# Fitting a helical minibinder to an anti-sigma-factor antagonist

The site on this anti-sigma-factor antagonist from Xanthobacteraceae posed a familiar chemical problem: hydrophobic side chains lay among hydroxyls, amides and charges. A binder had to cover the greasy surface without stripping water from polar groups and leaving them unpaired.

Target sequence: MLDIKHATLGDILTVNLTGQLNTLGCGQLGEVLDGWLATGGSNTLIDFAGVTYINSSGLRLLWRHHSLVTGKDGLVVFSSVHYTIFQVFDISGLAHLFQFANTFDEALGRFQPPRTDGSAETA

Starting minibinder, 91 residues: STPLERIQAHMHRKFMKVLRGIKKAMKDFLKHVAETGEKAGIRAFVKIFKGLLKKLEKMMAVAEFFTKEEQSVIQMIYDFVNDIVEDYQNV

This is the structural model for those sequences.
């Protein structure tokens, strides 16, 4: 069972997930994410604090959404990913592709443009 | 170290080795799907994943030698890989 709460904060869709990101939950999450993209939105913050399980359908949904958002020059950030869930991202080779933040508030910070200092080095 | 501590360390190393094997197989699988877009050739990956599931089943059979966190990861990865196998075994 997956509970999905979402809201727009400026140009960011925030999505709070609780439960299991299984095949059934992916259908519902996919509709939310696709609906956001249809409005012209891109930036997405997905909070994983309550996520206890993810299957391959869930992973592929997140990967596809990330690709679409990146293609629109947007950003996807995953917040509060538990160790066991992170292992699924890691074994899939997506951990280095996705942006992770430890908390929801830190993830929000990734979307804010004016931050000084931390950009002294470009990679 | 005690014989029990050596067994536990050995089992942890086996666990990490299995995870690294799955990581390699998943990376290769996802790259194949992304590059070709086809389901042809998927049966070779399904066979690899079935072998990895057997290794995970052996670890689950001796779960007492793993931490509770390791047990949770083993179960989650088993379910994840098994889901892929079920999706593609009849392709």
């Amino acid at each position: 069972m997956l509970d999905i709460k979402h809201a727009t904060l400026g140009d960011i869709l925030t999505v709070n997930l609780t439960g299991q990101l299984n095949t059934l939950g992916c259908g519902q999450l996919g509709e939310v994410l696709d609906g956001w993209l249809a409005t012209g939105g891109s930036n997405t913050l997905i909070d994983f604090a309550g996520v206890t399980y993810i299957n391959s359908s869930g992973l592929r949904l997140l990967w596809r959404h990330h690709s679409l958002v990146t293609g629109k020059d947007g950003l996807v950030v995953f917040s509060s990913v538990h160790y066991t869930i992170f292992q699924v991202f890691d074994i899939s080779g997506l951990a280095h592709l996705f942006q992770f933040a430890n908390t929801f508030d830190e993830a929000l910070g990734r979307f804010q443009p004016p931050r000084t200092d931390g950009s002294a080095e470009t990679a | 170290s005690t014989p029990l501590e050596r067994i536990q360390a050995h089992m942890h190393r086996k666990f990490m080795k299995v995870l690294r094997g799955i990581k390699k197989a998943m990376k290769d699988f996802l790259k194949h799907v992304a590059e070709t877009g086809e389901k042809a050739g998927i049966r070779a990956f399904v066979k690899i994943f079935k072998g990895l599931l057997k290794k995970l089943e052996k670890m689950m059979a001796v779960a007492e030698f793993f931490t509770k966190e390791e047990q949770s990861v083993i179960q989650m990865i088993y379910d994840f890989v098994n889901d892929i196998v079920e999706d593609y075994q009849n392709v």

All structures and binding changes here were predicted computationally, and none was observed in an experiment.

The starting binder used helices 1 and 3. Helix 1 lay against the target's Asp90, Ile91 and Ser92, while helix 3 ran from target Tyr83 and Thr84, across Val88 and Tyr53, to Ser56 and Leu59. Each trial applied its swaps to the parent sequence, meaning the best design up to that point, and was judged against it.

## Where helices 1 and 3 meet the target

In trial 1, V73S was predicted to leave contact with the target about as strong as before. The binder's Val73 had rested against target Tyr83, Thr84 and Gln87, whereas serine hydrogen-bonded to Gln87. Elsewhere, binder Ile77 lost target Val88, and binder Tyr88 lost its hydrogen bond to target Arg60. The new bond may have offset these losses, but the swap was not kept.

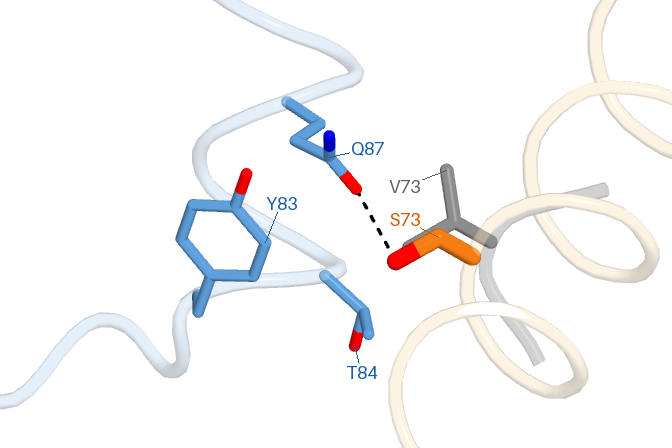
V73S beside target Tyr83, Thr84 and Gln87, with the old side chain in gray, the new one in orange and target residues in blue. Here and below, any dashes link polar atoms that lie close in one sampled model; the text follows the consensus of the predictions, so the two can differ.

With L30K/E69D in trial 2, the complex was expected to form more readily. On helix 1, Leu30 had touched target Trp63 and Ser92, and lysine instead donated a hydrogen bond to the Ser92 backbone. On helix 3, the shorter acid at 69 moved from target Tyr83 to Thr84. Among other shifts, binder Asp79 gained a hydrogen bond to target Tyr53. Better polar pairing plausibly helped, though neither swap could be credited alone. Both entered the parent sequence.

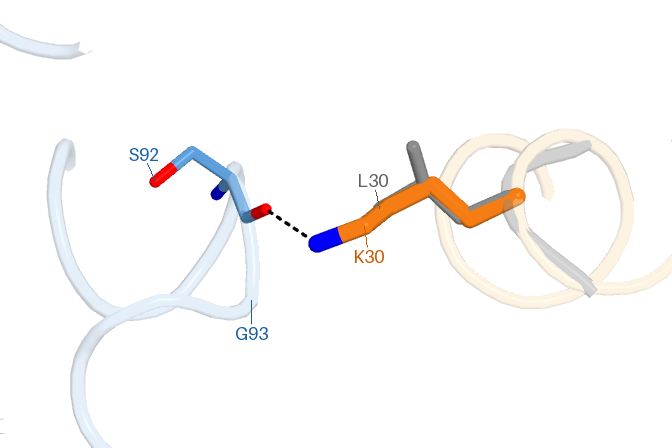
L30K with target Ser92 and Gly93, the old binder laid onto the new pose.

## The middle of helix 3 and its surroundings

When trial 3 introduced V73L/M76I, the modelled complex was far weaker. Leu73 kept valine's target partners, Thr84 and Gln87. Met76, however, had nestled among target Tyr53, Thr84, Ile85 and Val88, and isoleucine reached only Tyr53 and Val88. A shorter, β-branched side chain probably could not follow methionine's path, although Leu73 may have shared the blame. The pair was dropped.

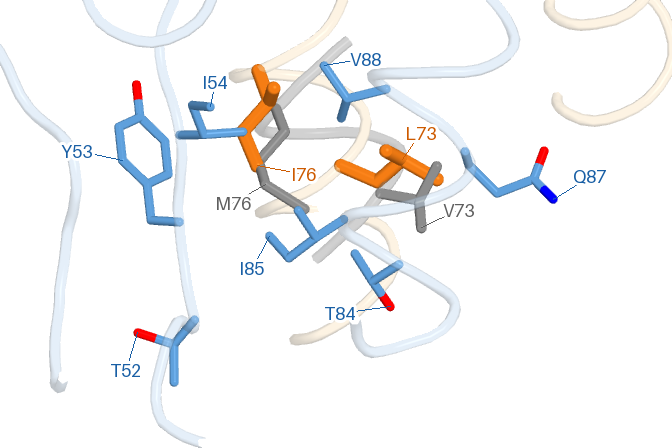
V73L/M76I among target Thr52, Tyr53, Ile54, Thr84, Ile85, Gln87 and Val88.

Trial 4 applied K23Y/M76F, and predicted contact with the target weakened sharply. The variant could not be placed reliably, so its contacts were unknown. Tyrosine removed the charge behind the salt bridge from binder Lys23 to target Asp90, and phenylalanine put a rigid ring where flexible Met76 had fitted. Either could have hurt, and neither was kept.

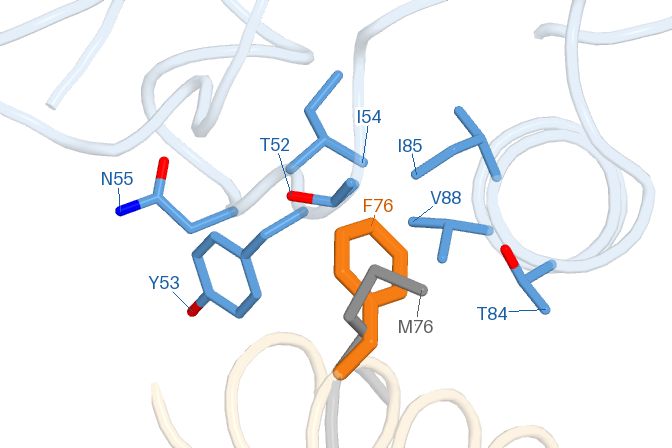
M76F laid onto the earlier design's pose, near target residues including Tyr53, Thr84, Ile85 and Val88.

After D69S/M76Y in trial 5, the complex was expected to form far less readily. Again no trustworthy arrangement emerged. Serine removed the acid beside target Thr84, while tyrosine brought both bulk and a hydroxyl to Met76's largely hydrophobic niche. Poor fit of a ring at 76 was a reasonable but unisolated explanation. The parent sequence stood.

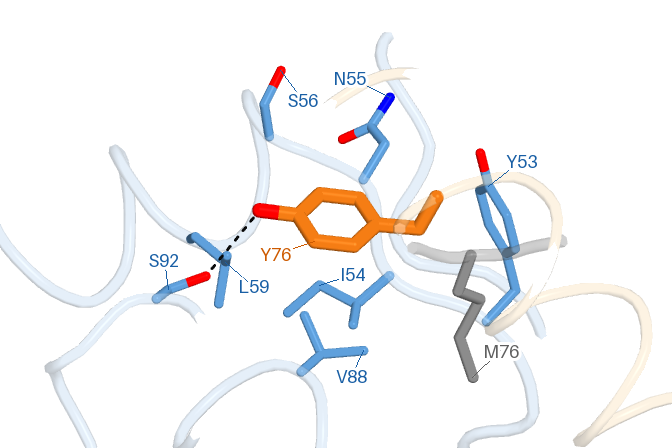
M76Y with target residues including Tyr53, Ser56, Leu59 and Val88.

## Along helix 1 and around the rim

When E70D was introduced in trial 6, the computed complex was tighter. Neither glutamate nor aspartate at this helix 3 position made lasting contact with the target. The swap kept the charge and removed one methylene, and the contacts did not explain the gain. Asp70 was carried forward.

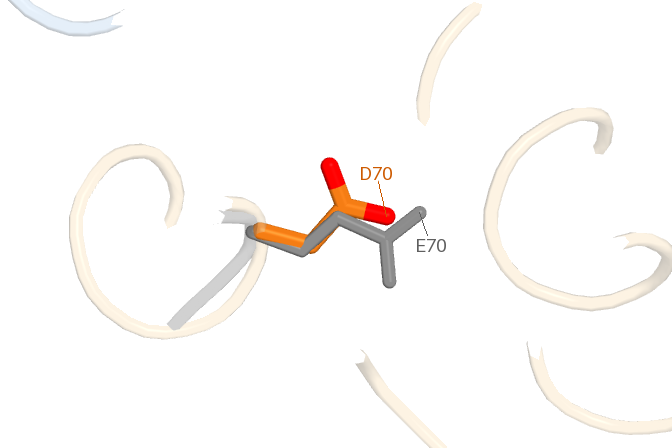
E70D, with no target residue close enough to be drawn.

In trial 7, M26V was predicted to strengthen contact with the target. Met26 on helix 1 only grazed target Ile91 by this stage, and valine lightly brushed both Ile91 and Ser92. A compact hydrophobic group may have sat more easily here, with less flexibility to lose on binding, but so small a contact change was thin evidence. Val26 joined the parent sequence.

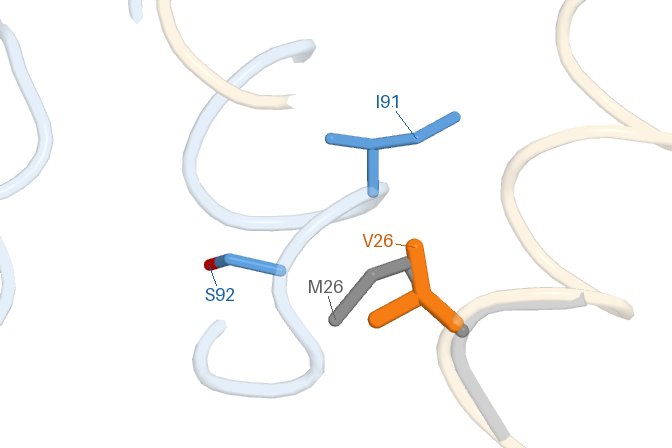
M26V beside target Ile91 and Ser92.

With K23Y/S72Q in trial 8, the complex was expected to form much less readily. Tyr23 still lay against target Asp90 and Ile91, as lysine had, but the salt bridge was gone. On helix 3, position 72 merely traded a glancing contact with target Thr52 for equally faint ones with Tyr53 and Thr84. That made the lost charge pair the likelier cause, without clearing Gln72. Both swaps were discarded.

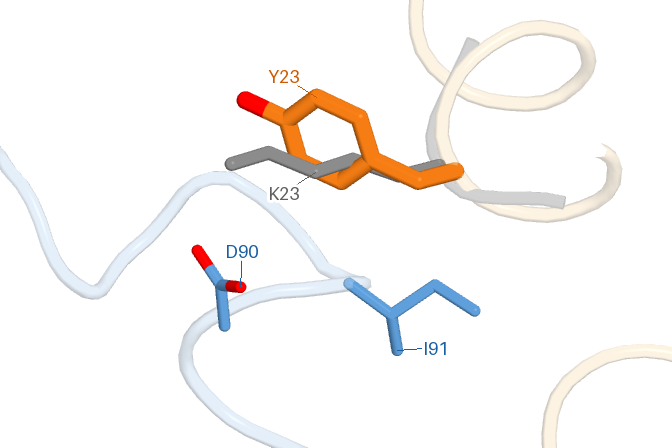
K23Y beside target Asp90 and Ile91.

When trial 9 introduced K23L/D79V, the modelled complex was far weaker, with no dependable binding geometry. In the parent sequence, Lys23 paired with target Asp90, and Asp79 hydrogen-bonded to target Tyr53. Hydrocarbon side chains could supply neither interaction, which probably mattered, although the two effects could not be separated. The pair was not retained.

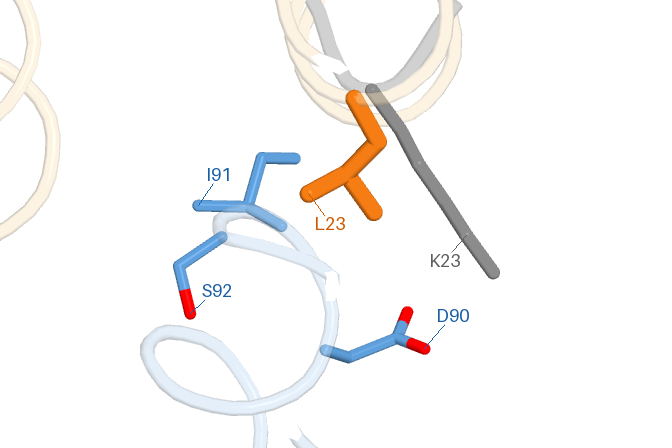
K23L laid onto the earlier design's pose, with target Asp90, Ile91 and Ser92.

Trial 10 applied K23H/M76F, and computed contact with the target weakened greatly. The binder's position was again uncertain. Histidine, shorter than lysine and mostly uncharged at neutral pH, was presumably a poor partner for target Asp90, and the ring at 76 may have added a shape mismatch. The parent sequence stayed as it was.

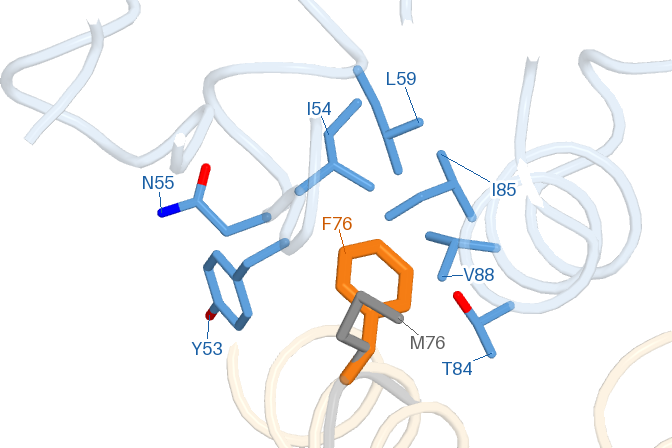
M76F laid onto the earlier design's pose, near target residues including Tyr53, Leu59, Ile85 and Val88.

After F15L/F65Q in trial 11, the complex was predicted to form more readily. Binder position 15 sat in helix 1 and position 65 in a loop, and neither engaged the target consistently before or after. An effect on the binder's own fold was conceivable, but the contacts offered no explanation. The swaps went forward together.

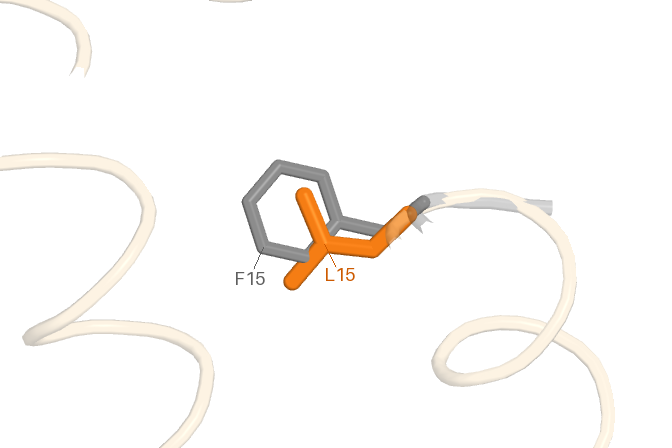
F15L, with no target residue near enough to be shown.

## Helix 3 against the target's Tyr83 to Ile91 stretch

When M76L was introduced alone in trial 12, the modelled complex was weaker. Leucine held on to target Tyr53, Thr84 and Val88 but lost Ile85, as isoleucine had. New contacts from binder Ser72, Val73 and Ile77 did not make up the difference. This was the cleanest suggestion that methionine's long, unbranched shape mattered beyond hydrophobicity, and Met76 stayed.

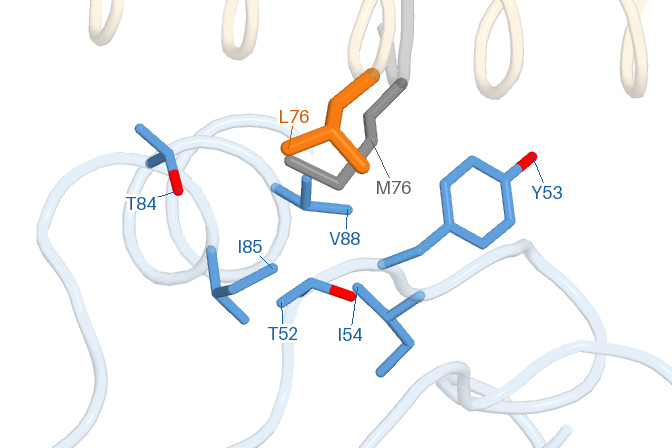
M76L among target Thr52, Tyr53, Ile54, Thr84, Ile85 and Val88.

In trial 13, D69L was predicted to weaken contact with the target severely. Binder Asp69 by then lay against both target Tyr83 and Thr84, and leucine retained only Thr84. Those residues began a target helix, where a small acid could plausibly suit exposed backbone amides and nearby hydroxyls better than a hydrocarbon. The swap was rejected.

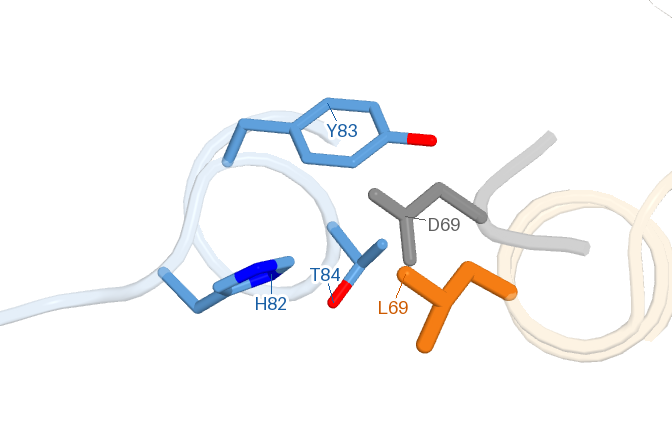
D69L beside target His82, Tyr83 and Thr84.

With I77A/D87E in trial 14, the complex was expected to form more readily. Binder Ile77 had pressed against target Val88 and Ile91, whereas alanine only skimmed Ile91. Binder position 87 had no persistent target contact with either acid. Trimming Ile77 might have let its neighbours settle, but the contacts did not establish that, and Glu87 could have contributed. Both entered the parent sequence.

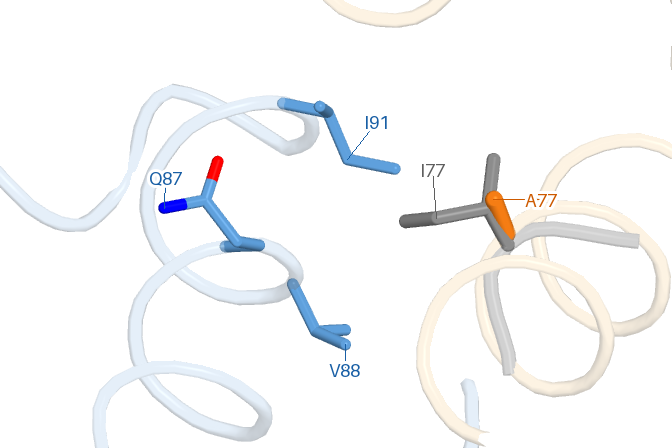
I77A with target Gln87, Val88 and Ile91.

When trial 15 introduced D69Y/D70M, the computed complex was weaker. Tyr69 kept target Thr84 but exchanged Tyr83 for His82, and Met70 lost the faint touch that Asp70 by then made with Tyr83. This fitted a preference for small acids at that end of helix 3, although the cost could not be assigned to either swap. Both aspartates remained.

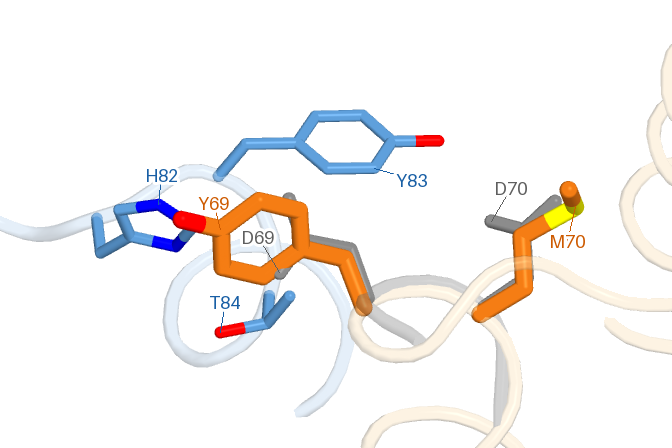
D69Y/D70M beside target His82, Tyr83 and Thr84.

## Around target Ile91 and Ser56

Trial 16 applied F80Y, and predicted contact with the target persisted essentially unchanged. Either ring at this helix 3 position sat against target Leu59, Ile91 and Ser92. The added hydroxyl apparently found room without offering a net benefit, so the parent sequence kept Phe80.

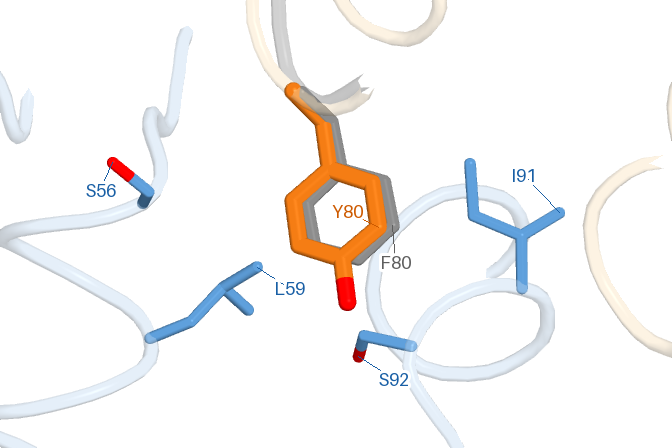
F80Y among target Ser56, Leu59, Ile91 and Ser92.

After I22K in trial 17, the complex was expected to form far less readily. Ile22 on helix 1 had leaned on target Ile91, but lysine found no stable partner. Binder Lys23 also lost Ile91, and target Gln87 passed from binder Leu19 to Met16. A charge beside this hydrophobic spot probably disturbed the seating of the helix. Ile22 was retained.

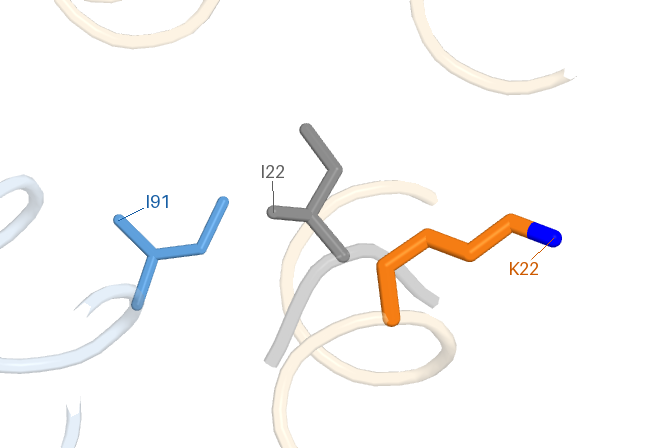
I22K beside target Ile91.

When D83S was introduced in trial 18, the modelled complex was about as tight as before. Binder Asp83 on helix 3 had hydrogen-bonded to target Ser56, which serine scarcely reached. That bond seemed to be worth little, perhaps because water could replace it. The swap was not adopted.

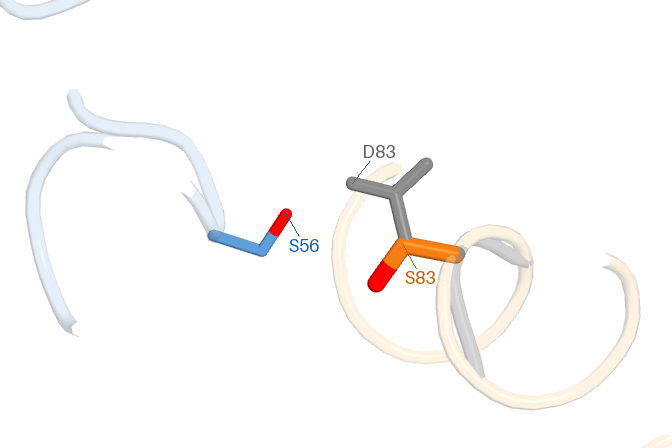
D83S beside target Ser56.

## The interface as a whole

The best design was the parent sequence from trial 14, which carried F15L/M26V/L30K/F65Q/E69D/E70D/I77A/D87E. Its predicted binding was far better than that of the start, and its interface was modelled with confidence.

Final sequence: STPLERIQAHMHRKLMKVLRGIKKAVKDFKKHVAETGEKAGIRAFVKIFKGLLKKLEKMMAVAEQFTKDDQSVIQMAYDFVNDIVEEYQNV

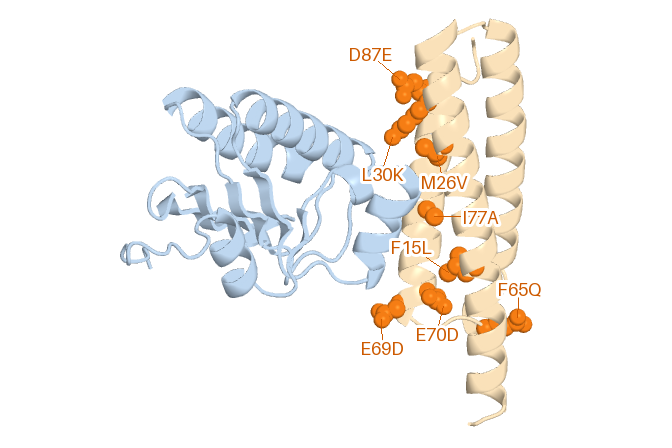
The whole final complex, with the target in pale blue, the binder in pale orange and side chains that differ from the start as orange spheres.

The predictions favored a closely fitted hydrophobic centre. Binder position 76 did best with methionine, which reached target Tyr53, Thr84, Ile85 and Val88. Target Ile91 was covered by binder Leu19, Ile22 and Phe80, with tyrosine serving about equally at 80. Small side chains suited position 26 and, in a paired swap, position 77.

Around that centre, the favored binder offered polar partners: Lys23 for target Asp90, Lys30 for the Ser92 backbone, Asp79 for Tyr53, and Asp69 beside Tyr83 and Thr84. Support for both lysines and Asp79 came only from combined swaps. Binder positions 73 and 83 were more forgiving, each accepting serine.

The predictions argued most directly against lysine at 22 and leucine at 69 or 76. They also disfavored every variant that replaced Lys23 or put a ring or β-branch at 76. In the models, this target wanted a slender, flexible side chain in its hydrophobic niche, nonpolar cover over Ile91, and the surrounding charges and hydrogen-bonding groups suitably matched.